User: What surface does this nanobody cover on its target, the 2-amino-4-hydroxy-6-hydroxymethyldihydropteridine diphosphokinase of Litorimonas?

Target: MNKKMNVAYIALGGNLSNPETTFCQAVAEMRRSEIEIIGVSSLWHSPAWPPELGHPDYVNAALKVETSLTAKNLLSRLHALEALLGRKRSVLNAPRALDLDIIDFAGEVEVNSPILPHPRAHLRAFVLLPIWEIESTWTHPTLHKTSVELLSELPSEDVLDHAVIKRHWLDS

Starting nanobody: QVQLVESGGGLVQAGGSLRLSCAASGFTFSILVEAWYRQAPGKEREWVAAIWSSEGKTKYADSVKGRFTISRDNAKNTVYLQMNSLKPEDTAVYYCYVLSRDSYWGQGTQVTVSA

Backbone model:
């Protein structure tokens, strides 16, 4: 008798020092929580690496996962990880240590908590690029467009300024 | 190993045309978008045109719209930049750029437009 397994896409983001370490810790906790990692993107960043403007670097990744959890329970687990691993800052507009978002859960459409698909994913190159990398055939559940189609609708310079900074960060 | 090889640059009179080519090889992952950039002496590198892998959708910087055309020959893995009605301000080193999982740059080809 097989459990129903759901495929989901999770976006990771962070802009404190060493987000790679925080991401690895989050994945380790996910593996203990009935979340199997079946795809891992590279770490992505804007091509204008050192911001002459003084802003901290922001790093993004995506995971393709399989889970028997419901979307609601998955979201609850991700929020707990954000609290556990994302040290609070008291500075106004401070960088976040860890953001975890459900982008797509089994193609489900939900208008309440959690809102599915993520309501702004289609507007965010930093979400779409890692998803494109791990699953080029991914199709937005309500817009019925691939990541490439969605990316091509953004200003080209906004997309072209992104770059991979590290490909094999999770398993060695 | 990934290689991007530009060709087609040279000296041309104002109002003339050139066609740049960028032959790509060695990619092991899908190409998302291919682009041309240019850098004039003493200036920052600037985006010129892009062609997207999905529908062959093309986009252009305002300064070149109507004069430049980007295109792709999938069988040859080659991207072209047809540059018409050239102006002295188009003088620059032109770079091929490919975004896949990594960013890849060609070595550049010089375009010089004399008055």
């Amino acid at each position: 008798m097989n459990k129903k397994m759901n495929v989901a896409y999770i976006a990771l983001g962070g802009n404190l020092s060493n987000p790679e370490t925080t991401f690895c810790q989050a994945v380790a906790e996910m593996r203990r929580s009935e979340i199997e990692i079946i795809g891992v993107s590279s770490l992505w960043h804007s091509p204008a690496w050192p911001p002459e403007l003084g802003h901290p670097d922001y790093v993004n990744a995506a995971l393709k996962v399989e889970t028997s959890l419901t979307a609601k329970n998955l979201l609850s687990r991700l929020h707990a990880l954000e609290a556990l691993l994302g040290r609070k800052r008291s500075v106004l507009n401070a960088p976040r240590a860890l953001d975890l978002d459900i982008i797509d859960f089994a193609g489900e459409v939900e208008v309440n908590s959690p809102i599915l698909p993520h309501p702004r994913a289609h507007l965010r190159a930093f979400v779409l690029l890692p998803i494109w990398e791990i699953e080029s055939t991914w199709t937005h559940p309500t817009l019925h467009k691939t990541s490439v189609e969605l990316l091509s609708e953004l200003p080209s310079e906004d997309v072209l300024d992104h770059a991979v900074i590290k490909r094999h960060w999770l398993d060695s | 190993q990934v290689q991007l090889v530009e060709s087609g640059g040279g000296l041309v009179q104002a109002g003339g045309s050139l066609r740049l080519s960028c032959a790509a090889s060695g990619f092991t992952f899908s190409i998302l978008v291919e682009a041309w950039y240019r850098q004039a002496p003493g200036k920052e590198r600037e985006w010129v045109a892009a062609i997207w892998s999905s529908e062959g959708k093309t986009k252009y910087a305002d300064s070149v719209k109507g004069r430049f055309t980007i295109s792709r020959d999938n069988a040859k893995n080659t991207v072209y930049l047809q540059m018409n009605s050239l102006k002295p301000e188009d003088t620059a080193v032109y770079y091929c750029y490919v975004l896949s999982r990594d960013s890849y740059w060609g070595q550049g080809t010089q375009v010089t437009v004399s008055a």

Model: It covers a largely helical patch. The target's W132, V148, L151, V159 and L160 offer hydrophobic surface, with S152, E133, E149 and R167 among their polar neighbors. Numbering is sequential along each chain, without an antibody scheme. Every structure and binding outcome here is a computer prediction, not a measurement.

User: The first step edits the nanobody's CDR2 and CDR3 with W52T+S100V. How does it fare?

Model: It ranks far worse than the start, and has no reliable predicted placement. The binder's W52 lies against the target's L151, S152 and V159, while S100 only grazes W44 and W132. Threonine probably cannot replace the broad tryptophan ring, though valine may share the blame.

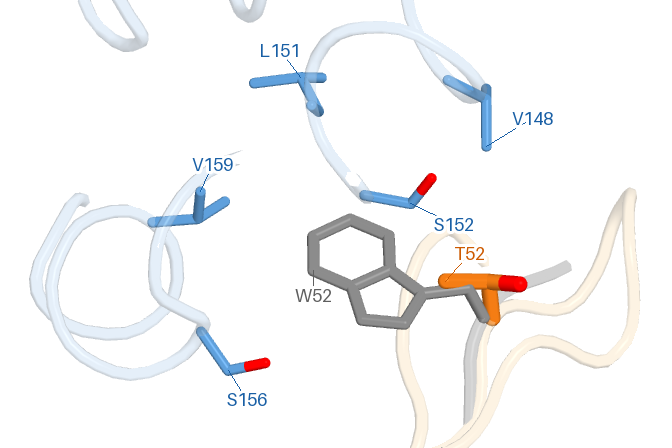
W52T overlaid on the earlier pose near L151, S152 and V159, with the old side chain gray, the new one orange and target residues blue. Throughout, dashed lines are the polar contacts of just the one model drawn; the text goes by what most predictions agree on, which may be fewer bonds.

User: What about L99V, in CDR3?

Model: This ranks worse. Leucine lightly touches the target's W44, V159 and H162, whereas valine just brushes L160, and the binder's V33 loses its contact with L160. A shorter side chain seems to reach this hydrophobic area less well.

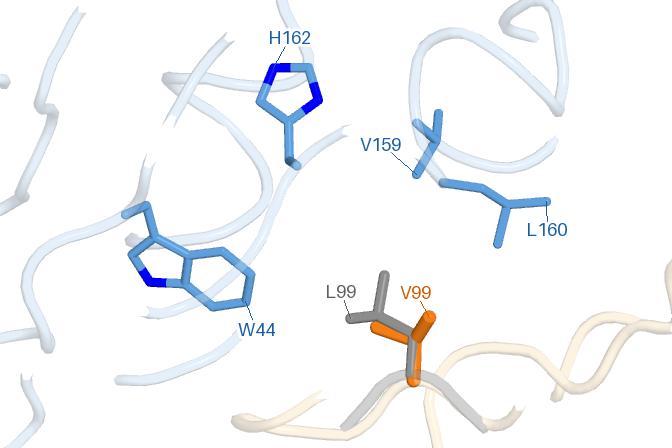
L99V with target W44, V159, L160 and H162.

User: And A50L+S100I, in CDR2 and CDR3?

Model: The pair ranks far worse, with no trustworthy pose. The binder's A50 skims the target's S156, and S100 skims W44 and W132. Larger side chains may crowd these spots, but neither edit is tested alone.

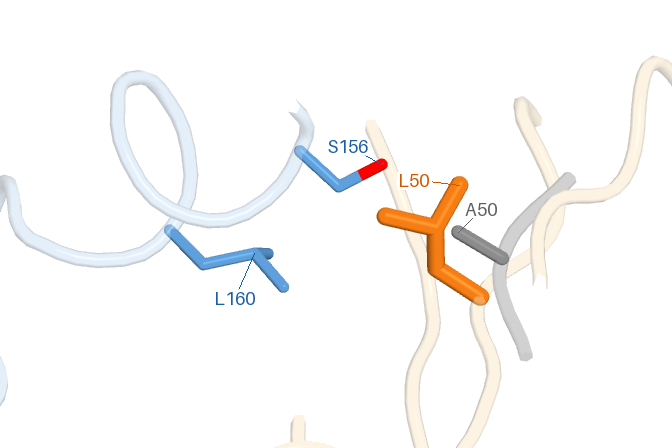
A50L with target S156 and L160.

User: How does L32Y+R101S do, in CDR1 and CDR3?

Model: Far worse than the running best, which is still the start, and the binding geometry is uncertain. The binder's L32 nestles among the target's W132, V148 and L151, where tyrosine may be too bulky. R101 rests against E133 and the like-charged R167, and serine would give up that reach. Either edit could be responsible.

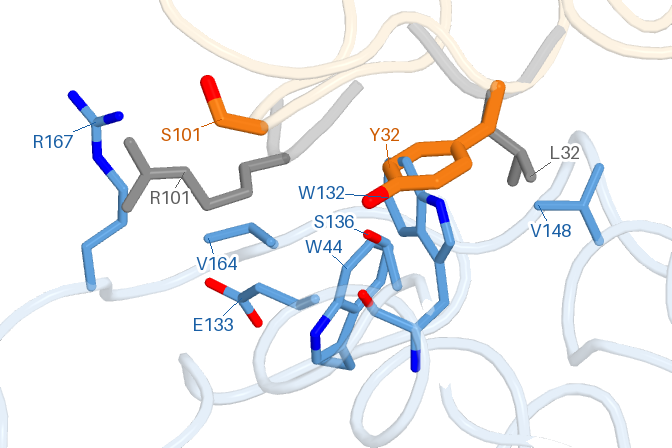
L32Y+R101S overlaid on the earlier pose near target W132, E133, V148 and R167.

User: What does L32I+V33T do in CDR1?

Model: It ranks worse. Isoleucine keeps the target's W132 and V148 but loses L151, and the more polar threonine hardly meets L160, which valine lies against. The binder's R101 also slips off R167. Thinner hydrophobic contact at either edited position could explain the drop.

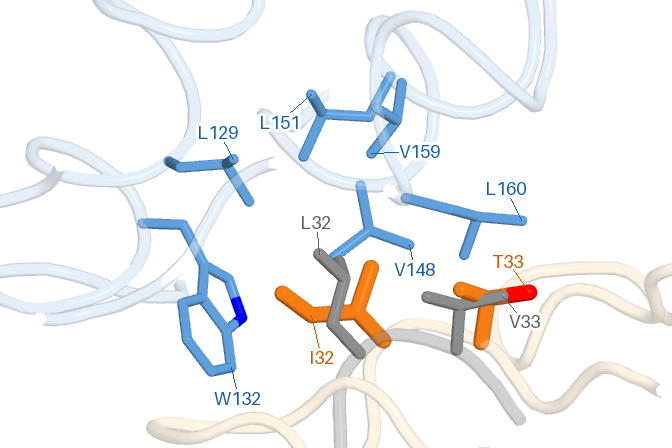
L32I+V33T with target W132, V148, L151 and L160.

User: And L32Q alone?

Model: That ranks far worse, and the prediction finds no convincing complex. Glutamine is close to leucine in size, but would bring a polar amide among the target's W132, V148 and L151. The likely lesson is that this site needs a nonpolar partner.

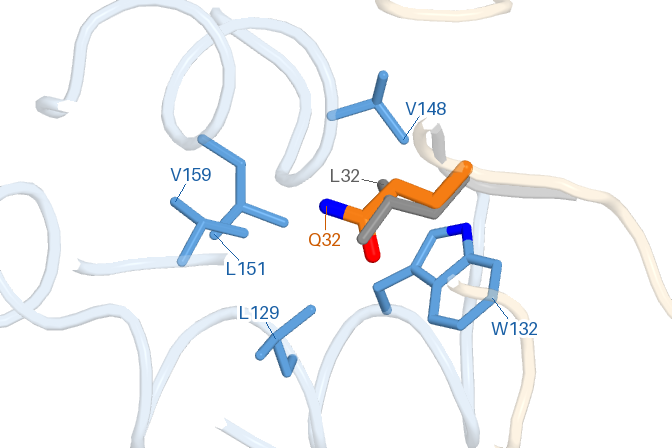
L32Q with target W132, V148 and L151.

User: What happens with R101G+D102N in CDR3?

Model: The result ranks worse. Glycine trades arginine's contacts with the target's E133 and R167 for a backbone hydrogen bond to R167. Asparagine loses aspartate's salt bridge to R167 and only grazes it and V164. Elsewhere, the binder's F29 shifts from W132 and E133 to R167, and framework W47 leaves L160. That wider rearrangement may matter as much as either lost charge.

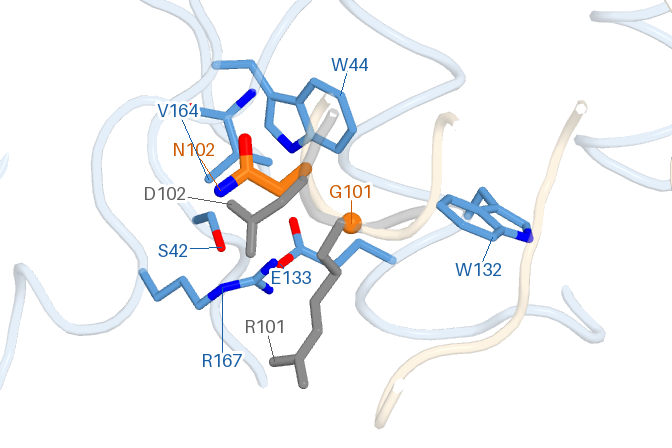
R101G+D102N with target E133, V164 and R167.

User: How about L32I+L99M, in CDR1 and CDR3?

Model: It ranks better and becomes the running best. Where L99 makes only glancing contacts, the long, flexible methionine settles against the target's L129, V159, L160 and H162. I32 again holds W132 and V148 without L151. The binder's R101 gains W132, while V33 loses L160. Methionine's reach is a plausible explanation, though the step does not separate the edits.

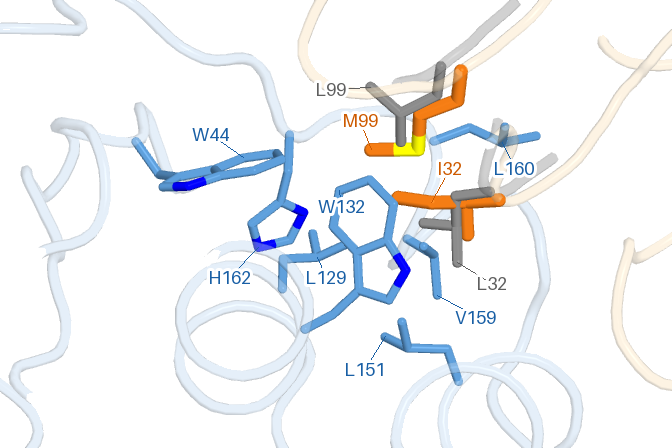
L32I+L99M with target L129, W132, V159, L160 and H162.

User: On that design, what does Y97P do at the base of CDR3?

Model: It ranks far worse, leaving no dependable pose. The binder's Y97 leans on the target's L160. Proline removes that ring, but it also restricts the backbone and lacks an amide hydrogen, so it may distort the strand leading into CDR3.

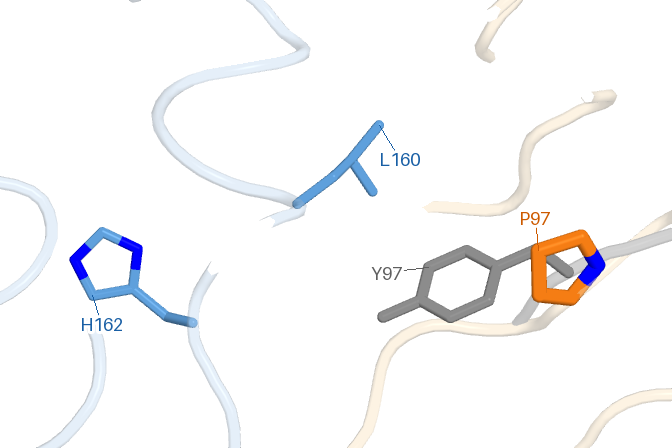
Y97P overlaid on the earlier pose near target L160 and H162.

User: And K57T in CDR2?

Model: Worse than the running best. Lysine lies along the target's S152, which threonine scarcely reaches, and the binder's K59 loses its hydrogen bond to the L154 backbone. The long side chain may help seat this whole edge.

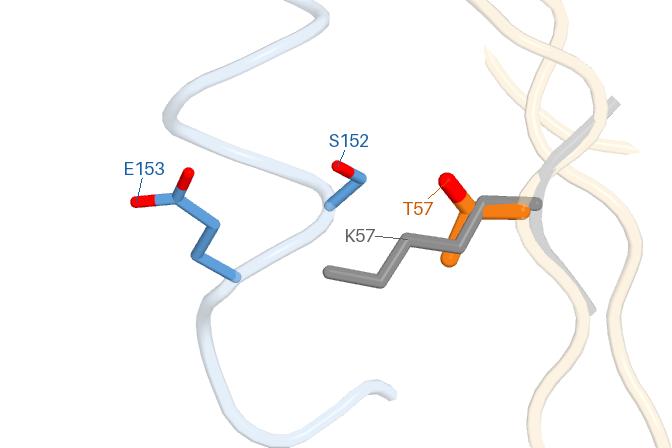
K57T with target S152 and E153.

User: What about E55I, also in CDR2?

Model: This ranks better and is carried forward. Glutamate sits close to the target's E149, like charge beside like charge, whereas isoleucine rests against V148 and E149. Relieving repulsion while adding nonpolar contact probably accounts for the gain. The binder's V33 also regains L160 and K57 gains a hydrogen bond to S152, although S54 lets go of V148 and E149, and R101 of W132.

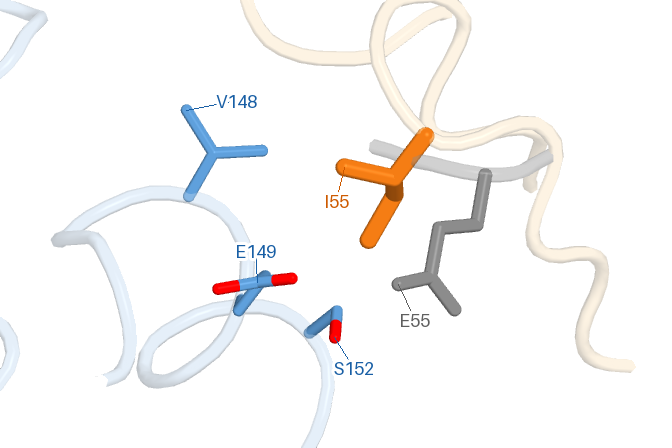
E55I with target V148, E149 and S152.

User: How does V33D+K57R fare, in CDR1 and CDR2?

Model: It ranks far worse, with no credible docking arrangement. Aspartate would put a charge where valine meets the target's hydrophobic L160. Arginine keeps lysine's charge, but may not reproduce its hydrogen bonds to S152 and that residue's backbone. The aspartate is the likelier culprit on chemical grounds only.

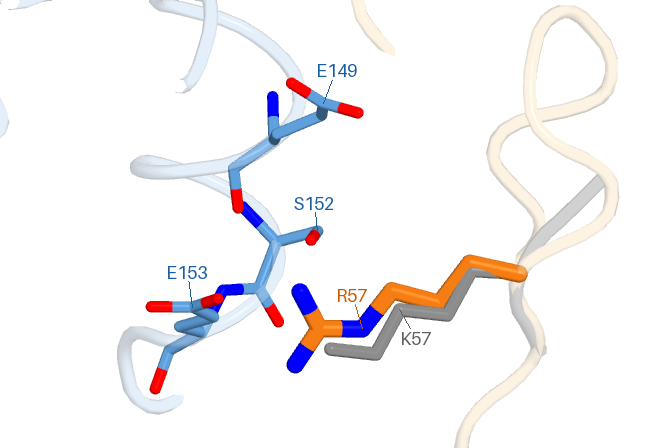
K57R overlaid on the earlier pose near target E149, S152 and E153.

User: And K57P+R101K, in CDR2 and CDR3?

Model: That combination ranks worse. Proline gives up the hydrogen bonds to the target's S152 and hardly touches it. K101 contacts W132 and E133, but lacks arginine's salt bridge to E133, backbone hydrogen bond with V164 and contact with R167. The binder's F29 also loses W132 and E133, and I32 loses V148. With losses at both ends of the interface, the cost cannot be pinned on one edit.

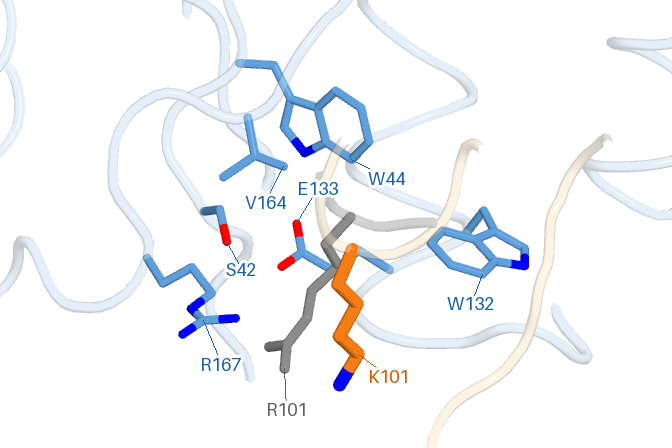
R101K with target W132, E133, V164 and R167.

User: What does K59L do in CDR2?

Model: It ranks far worse. Lysine donates hydrogen bonds to the target backbone at S152 and L154. Leucine's side chain cannot, and merely brushes S152 and S156. The binder's W47 also loses E157, and K57 loses a hydrogen bond to S152. This suggests that the lysine anchors its neighbors too.

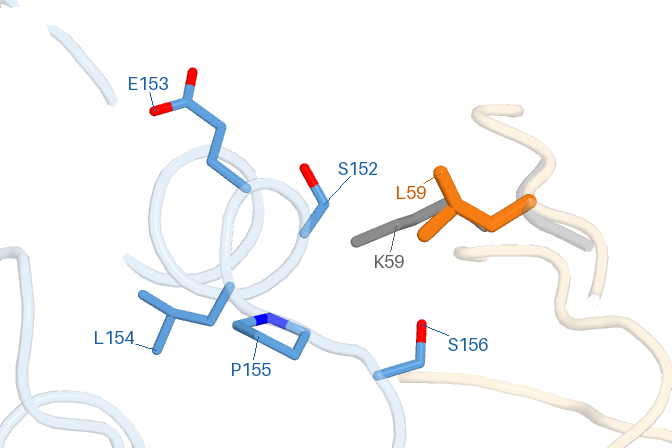
K59L with target S152, L154 and S156.

User: How about I32L+D102G, in CDR1 and CDR3?

Model: It ranks better, making it the running best. Restoring leucine recovers the target's L151 alongside W132 and V148. D102 by now only grazes V164 and R167, so glycine, which still skims V164, sacrifices little contact. The binder's M99 loses L129. A better leucine fit or a more flexible loop could each contribute.

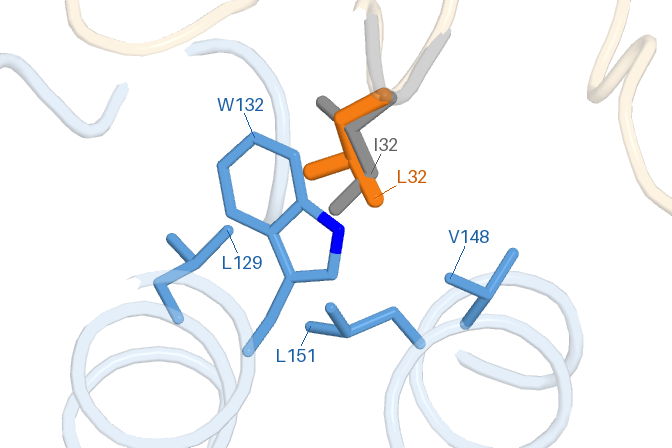
I32L with target W132, V148 and L151.

User: And Y97N in CDR3?

Model: It ranks about the same, so the running best keeps tyrosine. Y97 lies against the target's L160 and hydrogen-bonds to its backbone, while asparagine makes only faint contact. The binder's W52 gains a hydrogen bond to S156, and M99 exchanges V159 for W44, which may compensate. The ring appears dispensable, suggesting that proline's earlier cost comes from its backbone.

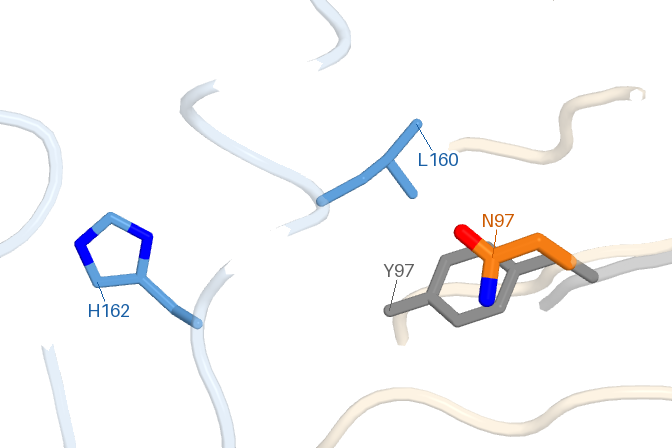
Y97N with target L160 and H162.

User: Which design is best overall?

Model: The one carrying E55I+L99M+D102G, with leucine back at position 32. It ranks far better than the start, and its interface is predicted with confidence.

Final nanobody: QVQLVESGGGLVQAGGSLRLSCAASGFTFSILVEAWYRQAPGKEREWVAAIWSSIGKTKYADSVKGRFTISRDNAKNTVYLQMNSLKPEDTAVYYCYVMSRGSYWGQGTQVTVSA

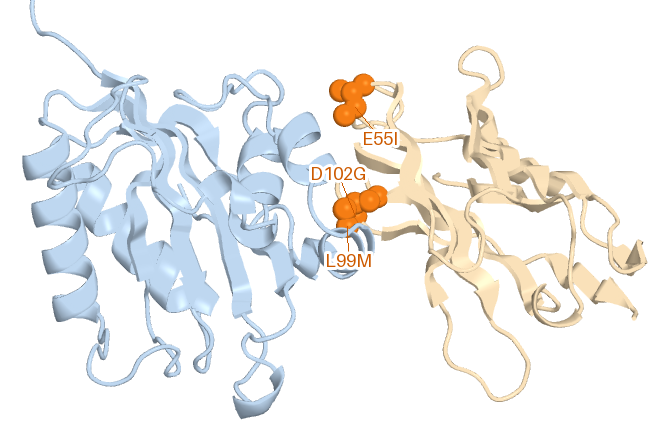
The whole final complex, with the target pale blue, the binder pale orange and side chains that differ from the start as orange spheres.

User: So what does this target want from a binder?

Model: The predictions favor hydrophobic side chains across the patch, with hydrogen bonds along its edge. The binder's L32 fits among the target's W132, V148 and L151, and W52 covers L151, S152 and V159. V33 and framework Y37 meet L160, and the long M99 reaches V159 and L160. At binder position 55, isoleucine is favored over an acid beside the target's E149.

At the edges, they favor lysines at binder positions 57 and 59, bonding to the target's S152 and L154. F29 stays against W132 and E133, and R101 pairs with E133. Position 102 can do without its acid, and 97 tolerates asparagine.

The clearest things to avoid are polar glutamine at 32, shortening 57 or 99, proline at 97 and leucine in place of K59. Shrinking W52, enlarging A50 or S100, replacing R101 and making V33 polar also look unfavorable in the predictions, though that evidence comes only from paired edits.